# Designing a minibinder against an Enterobacter DUF5405 protein

The target is a DUF5405 domain-containing protein from Enterobacter, possibly just one domain of it. Its site is mostly helical surface, mixing hydrophobic and charged side chains, with contributions from loops and the N-terminus.

Target sequence: MKLNIEVGSKYVITGTKFDLVLSEKKTVTDEKSKNFGNEIVSRLGYFSTFDKLVKELCHKEILESEAQSLAELKTHIDDLSIELAEGVNDFLERAQ

The starting binder has 68 residues and two helices: EEEEEEEEKEMLKELAEGIEKGADKLIKEAKKELKKFVKDEDEVEKIVSKPQKRFAKLLDAVKAAISS

Structure prediction before any mutation:
């Protein structure tokens, strides 16, 4: 069984239990690119365990968001938790 | 043979462990950032309680999938 968990529209987690890959989905905005307007997948890192991957995802989403208010930070935390939970649940339904 | 079902259950067990540990790390990082805005530890715990409950329910769902 191969892992495939989509976290919102921005991230996908793939791989096997021994080699996890976190990737970012991006829409190409360079009008000169042949991929303009298309979604590409950019690999962010490799992880040996799911918890290490989640830590990196949290760092990227929470810290790099540069939240300037409590309200913004609360929203980022909640959204990440929702999207991750939904991604895992969707994977479980497909695995059944 | 039954080997594919055993491998699937083993993967789900690894996922459950990963979710439990990953949730702890998410909450820990979230608390760290929240403390930049909120000094009251009880308020920080209140804010993270919602994600914590969400992950607890998720862990139950993974464990149920293992049992079926």
């Amino acid at each position: 069984m191969k892992l495939n968990i989509e976290v919102g529209s921005k991230y996908v987690i793939t791989g096997t239990k021994f080699d996890l890959v976190l990737s970012e989905k991006k829409t190409v905005t360079d009008e000169k690119s042949k991929n303009f307007g298309n979604e590409i997948v950019s690999r962010l890192g490799y992880f040996s365990t799911f918890d290490k991957l989640v830590k990196e995802l949290c760092h990227k989403e929470i810290l790099e968001s540069e939240a300037q208010s409590l309200a913004e930070l609360k929203t980022h935390i909640d959204d990440l938790s929702i999207e991750l939970a939904e991604g895992v649940n969707d994977f479980l339904e497909r695995a059944q | 043979e039954e080997e594919e079902e055993e491998e699937e259950k083993e993967m789900l067990k690894e996922l459950a462990e990963g979710i439990e540990k990953g949730a702890d790390k998410l909450i820990k990082e979230a608390k760290k950032e929240l403390k930049k805005f909120v000094k009251d530890e009880d308020e920080v715990e209140k804010i993270v309680s919602k994600p914590q409950k969400r992950f607890a329910k998720l862990l139950d769902a993974v464990k149920a999938a293992i049992s079926s």

All structures and binding outcomes here are computer predictions, not measurements. Each mutant is built from and compared with the template, the best design so far, which changes only where stated. Residues are the binder's unless marked as the target's.

## Around the first helix

What does E33→M do, given that E33 rests against target I62 and L73?

Prediction: The mutation is tolerated, with no clear change. Methionine keeps both neighbours and adds target L63, but a more hydrophobic side chain apparently offers little here.

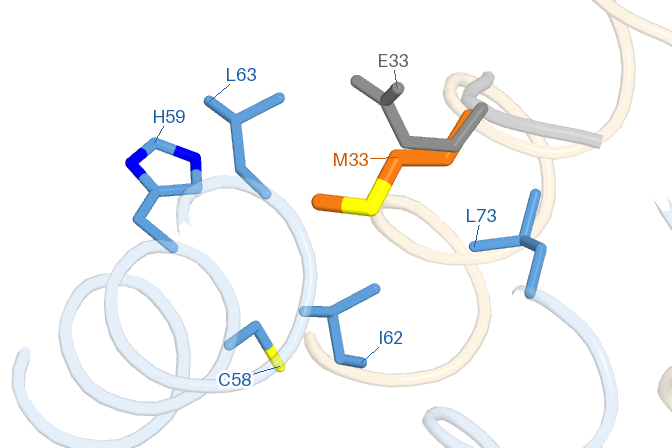
E33→M near target I62, L63 and L73, with the old side chain gray, the new one orange and target residues blue. Throughout, dashed lines are the polar contacts of just the one model drawn; only those that persist from model to model count as bonds in the text.

M11 packs against target M1, L3 and F91. How does M11→P fare?

Prediction: It is tolerated. Proline makes no lasting target contact, suggesting that the methionine contributes little to this template.

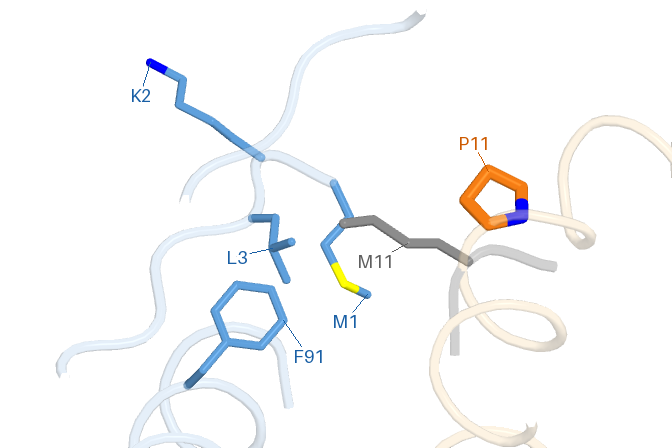
M11→P beside target M1, L3 and F91.

I19 grazes target F50 and V88, G22 target D51 and V54, and A61, on the second helix, target N89 and L92. What follows from I19→S/G22→N/A61→P?

Prediction: The combination is severely damaging, and no reliable bound arrangement emerges. Serine removes hydrophobic bulk, asparagine may crowd the space glycine leaves, and proline can break a helix. Any of these could be responsible.

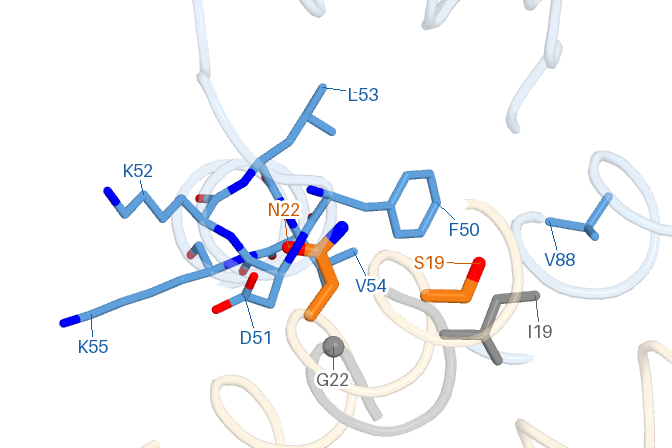
G22→N and I19→S, overlaid on the earlier design's pose, near target F50, D51, V54 and V88.

E10 forms a salt bridge with target K17. What happens with E10→G?

Prediction: The change is tolerated, although glycine has no stable target contact. The bridge also disappears in several mutants that keep E10, so it is probably weak.

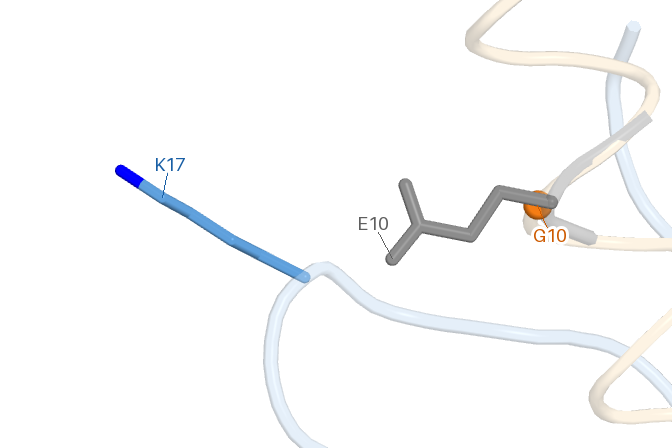
E10→G and target K17.

## The second helix

R54 pairs with target D78, hydrogen-bonds to target S81 and lies against target S81, I82 and A85. What is the effect of R54→S?

Prediction: This mutation is damaging. Serine only brushes target S81, I82 and A85, and the salt bridge is gone. Arginine probably suits the spot because its long stem packs while its charged tip reaches the aspartate.

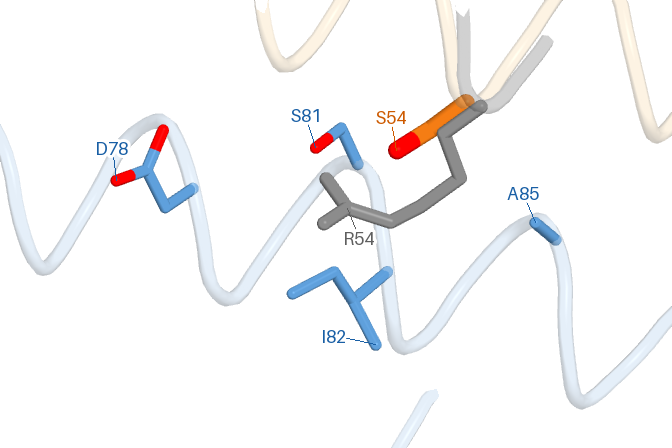
R54→S facing target D78, S81, I82 and A85.

A65 is in marginal contact with target L92 and Q96. How does A65→N compare?

Prediction: Asparagine is tolerated. It packs against target L92 and hydrogen-bonds to target Q96 without a clear gain, perhaps because water competes for polar groups at the edge of the site.

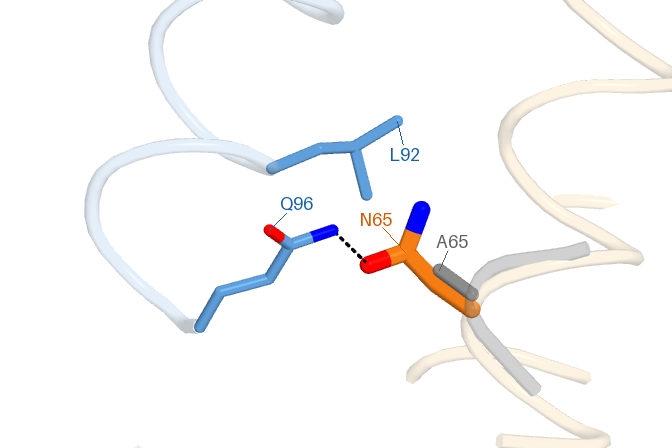
A65→N beside target L92 and Q96.

## The middle of the first helix and its flanks

L26 sits against target V54, C58 and L80. What does L26→F do?

Prediction: It is advantageous, and this mutant becomes the template. Phenylalanine keeps those contacts and reaches target I77 and S81, while E29 settles against target K55 and C58. The ring likely fills a mostly hydrophobic hollow more completely than leucine.

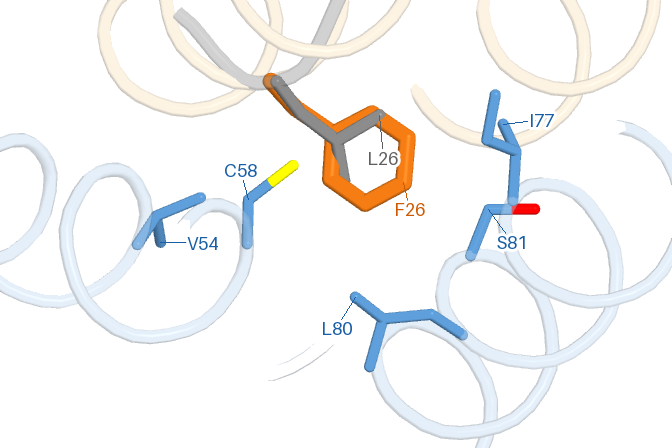
L26→F among target V54, C58, I77, L80 and S81.

K25 lies against target D51 and K55, forming a salt bridge with the aspartate. What comes of K25→I?

Prediction: The swap is tolerated. Isoleucine loses the bridge but touches both residues, so packing seems sufficient here.

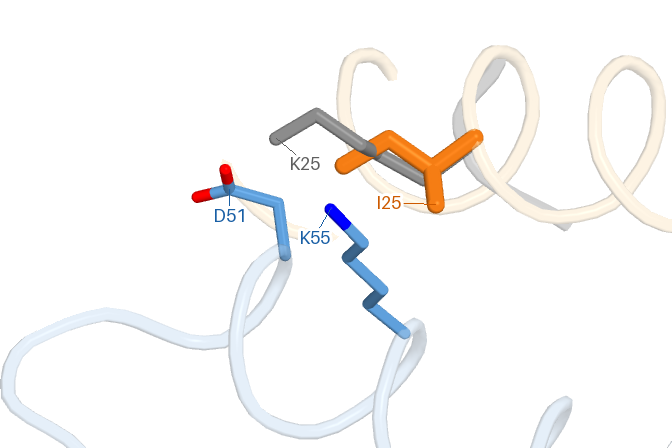
K25→I next to target D51 and K55.

E8 touches target M1, E14 target K17, and E33 target I62 and L73. How does E8→V/E14→D/E33→L fare?

Prediction: Together they are tolerated. V8 only skims target M1 and A95, D14 loses regular contact, and L33 retains only target I62. The lost contacts appear dispensable.

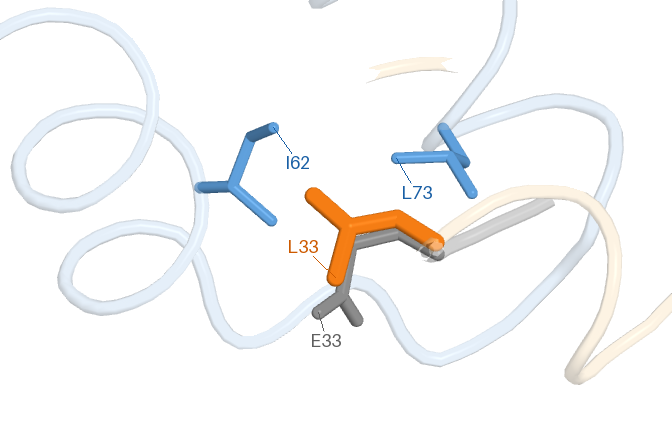
E33→L near target I62 and L73.

## The face around target A85 and V88

F55 packs against target S81 and L84, L58 against target A85 and V88, and V62 against target L92. What follows from F55→H/L58→K/V62→A?

Prediction: The set is severely damaging and leaves the binder's placement uncertain. Putting polar and charged groups on a hydrophobic face while trimming the valine plausibly undoes the packing, though the individual effects cannot be separated.

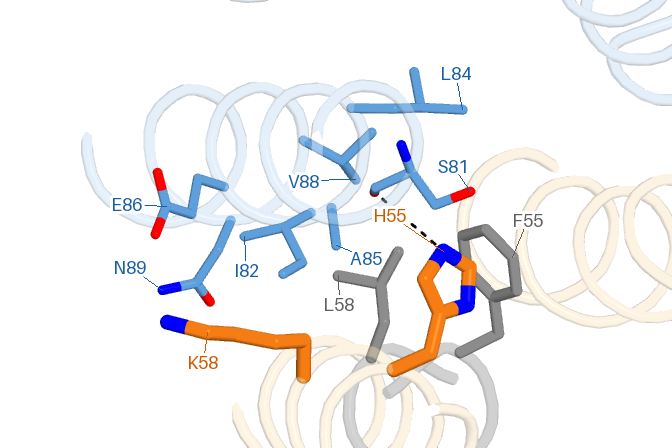
L58→K and F55→H near target S81, L84, A85 and V88.

With leucine resting on target A85 and V88, what does L58→W do?

Prediction: Tryptophan is damaging, despite keeping both contacts and hydrogen-bonding to target N89. Contacts also shift along the first helix, where M11 loses target L3, so the bulky ring may alter how the binder sits.

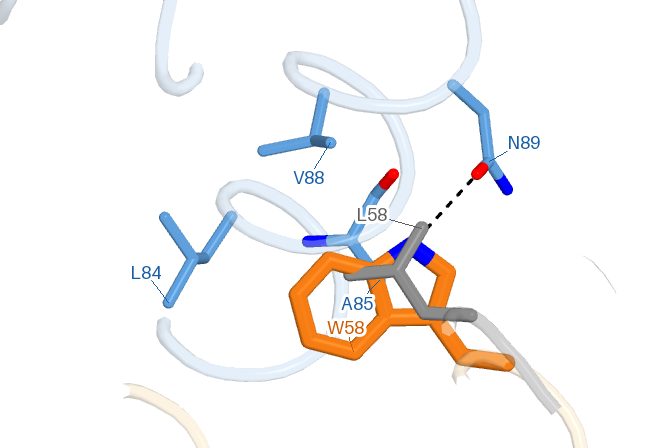
L58→W beside target A85, V88 and N89.

## From target F50 to L63

E7 has no regular target partner, E10 now just grazes target K17, and G18 lightly touches target F50 and D51. What is the effect of E7→S/E10→W/G18→D?

Prediction: This mutant is damaging. S7 and W10 make no lasting contacts. D18 packs on target F50 and hydrogen-bonds to its backbone, but brings a negative charge close to target D51. Repulsion is a plausible cause, though D18 is not tested alone.

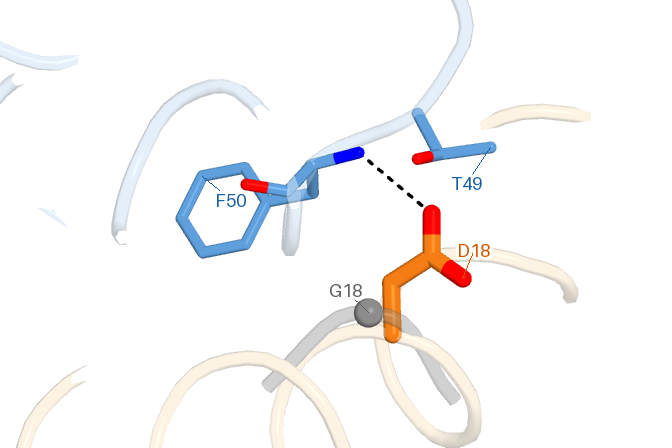
G18→D near target T49 and F50.

E29 leans on target K55 and C58. How does E29→I compare?

Prediction: The mutation is advantageous and joins F26 in the template. Isoleucine keeps both neighbours and adds target H59, I62 and L63, while F26 trades target V54 for I62. A nonpolar side chain probably suits this largely hydrophobic patch better than a carboxylate.

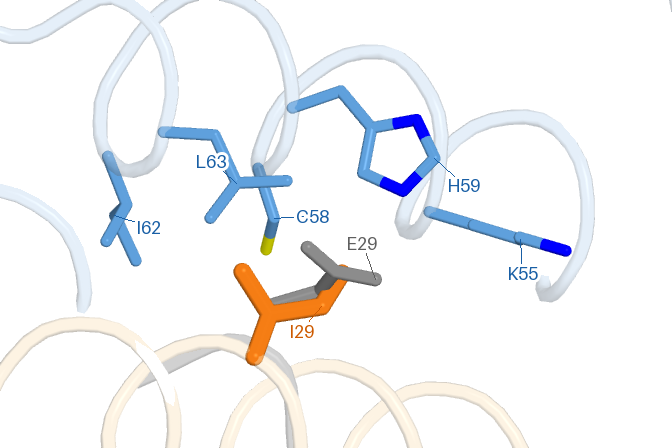
I29, replacing E29, against target K55, C58, H59, I62 and L63.

## Across the central interface and its rim

F55 covers target S81 and L84. What happens with F55→V?

Prediction: The change is severely damaging. Valine makes no stable target contact, and nearby K50 loses its salt bridge to target D78. Hydrophobicity alone seems insufficient, and the ring's reach probably helps seat the second helix.

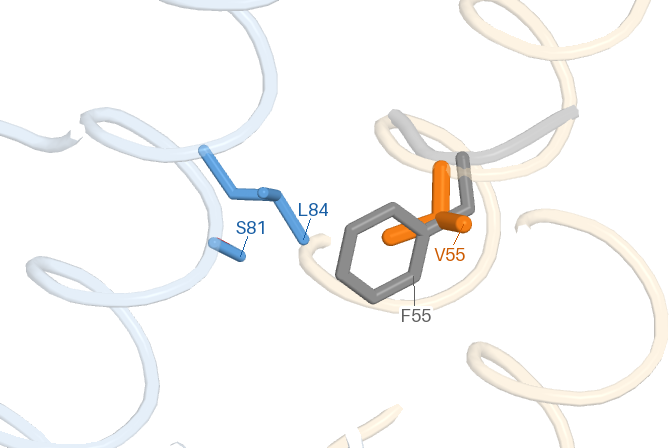
F55→V opposite target S81 and L84.

M11 now contacts target M1, K2, L3 and K17, K25 pairs with target D51 and touches target K55, and E33 meets target I62, L63 and L73. How does M11→Y/K25→R/E33→I fare?

Prediction: The trio is severely damaging. R25 and I33 preserve their predecessors' contacts, while Y11 keeps only target M1, and L15 loses target F50. Since proline at 11 is tolerated on an earlier template without any steady contact, these losses do not readily explain so large a drop.

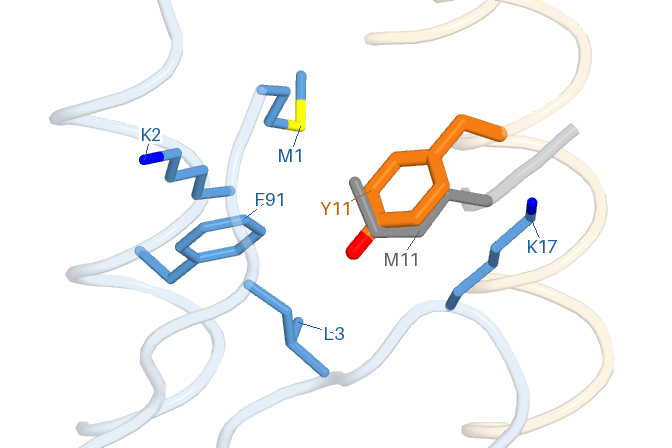
M11→Y near target M1, L3, K17 and F91.

P51 rests on target S81. What does P51→F do?

Prediction: It is damaging. Phenylalanine contacts target I77 and D78 instead, while F26 loses target I62, and both I29 and E33 lose target L63. The larger side chain may nudge the first helix out of position.

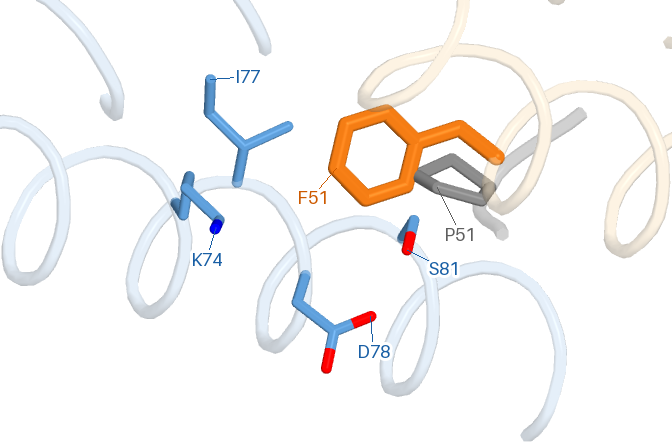
P51→F near target I77, D78 and S81.

L34 touches target L73 and I77, F37 target Q68, S69, L70 and L73, and L58 target A85 and V88. What comes of L34→V/F37→Y/L58→A?

Prediction: The combination is tolerated. V34 keeps only target L73, and Y37 gives up target Q68 but hydrogen-bonds to the backbone of target A67. A58 retains both partners, so position 58 seems to accept a small side chain more readily than a bulky one, although gains and losses could be cancelling.

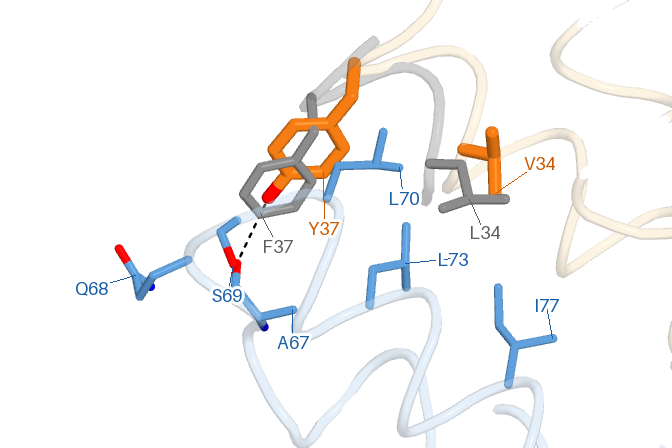
F37→Y and L34→V near target A67, L70, L73 and I77.

## Along the length of the first helix

E8 touches target M1, M11 target M1, K2, L3 and K17, and K25 target D51 and K55, with a salt bridge to the former. What is the effect of E8→K/M11→F/K25→I?

Prediction: This mutant is advantageous, and all three mutations enter the template. K8 packs against target M1 and A95 and hydrogen-bonds to the latter's backbone. F11 meets target M1, L3 and F91, while I25 keeps its neighbours without the bridge. K25→I alone makes no clear difference on an earlier template, so the gain may come from K8 and F11 engaging both ends of the target chain, but neither is isolated.

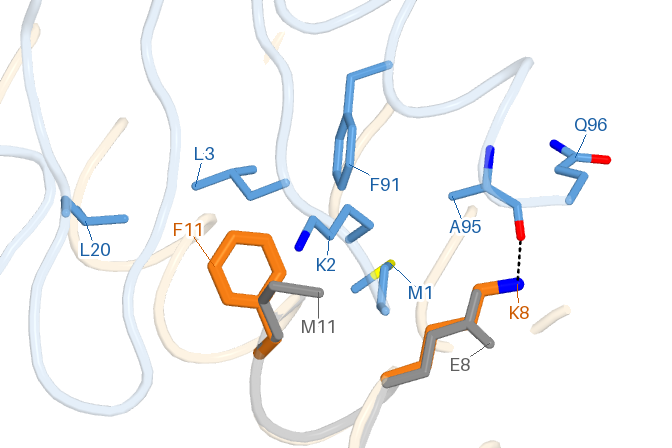
M11→F and E8→K near target M1, L3, F91 and A95.

E33 lies against target I62 and L73. How does E33→P compare?

Prediction: Proline is tolerated, and the template stands. It keeps both contacts, and despite its tendency to disturb helices, this position again appears permissive.

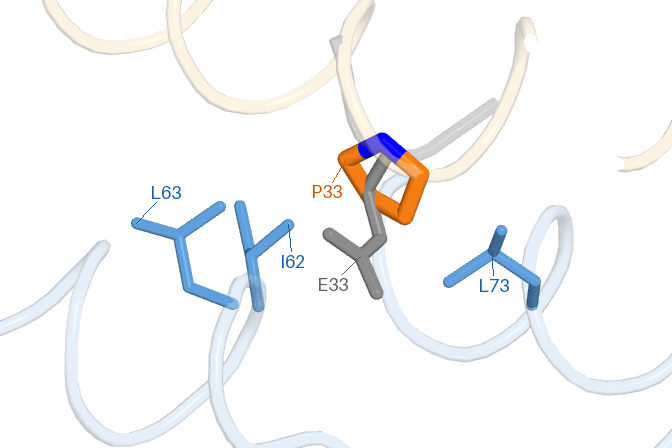
E33→P beside target I62, L63 and L73.

## What this target wants from a binder

The best design carries E8→K/M11→F/K25→I/L26→F/E29→I. It is predicted to bind far better than the starting design, with a confidently modelled interface.

Final sequence: EEEEEEEKKEFLKELAEGIEKGADIFIKIAKKELKKFVKDEDEVEKIVSKPQKRFAKLLDAVKAAISS

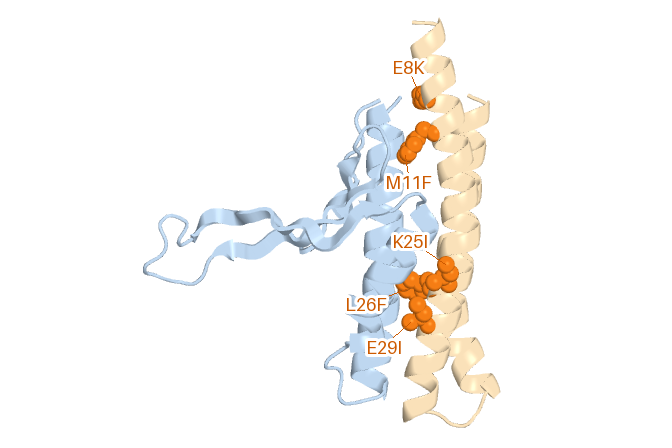
The final complex, with the target pale blue, the binder pale orange and side chains that differ from the start as orange spheres.

On the first helix, the predictions favor an aromatic ring at 26, among target C58, I62, I77 and L80, and a branched hydrophobic side chain at 29, against target C58, I62 and L63. On the second, they favor arginine at 54 for target D78 and S81, and phenylalanine at 55 for target S81 and L84. K8 and F11, by the target's termini, are favored as a set with I25.

Positions 10, 33 and 65 appear flexible, and the salt bridges from 10 and 25 dispensable. The predictions argue against shortening 54 or 55 and against large rings at 51 or 58. Evidence from combined mutations also suggests caution with an acid near target D51, polar groups on the hydrophobic faces around 19, 55 and 58, and proline at 61.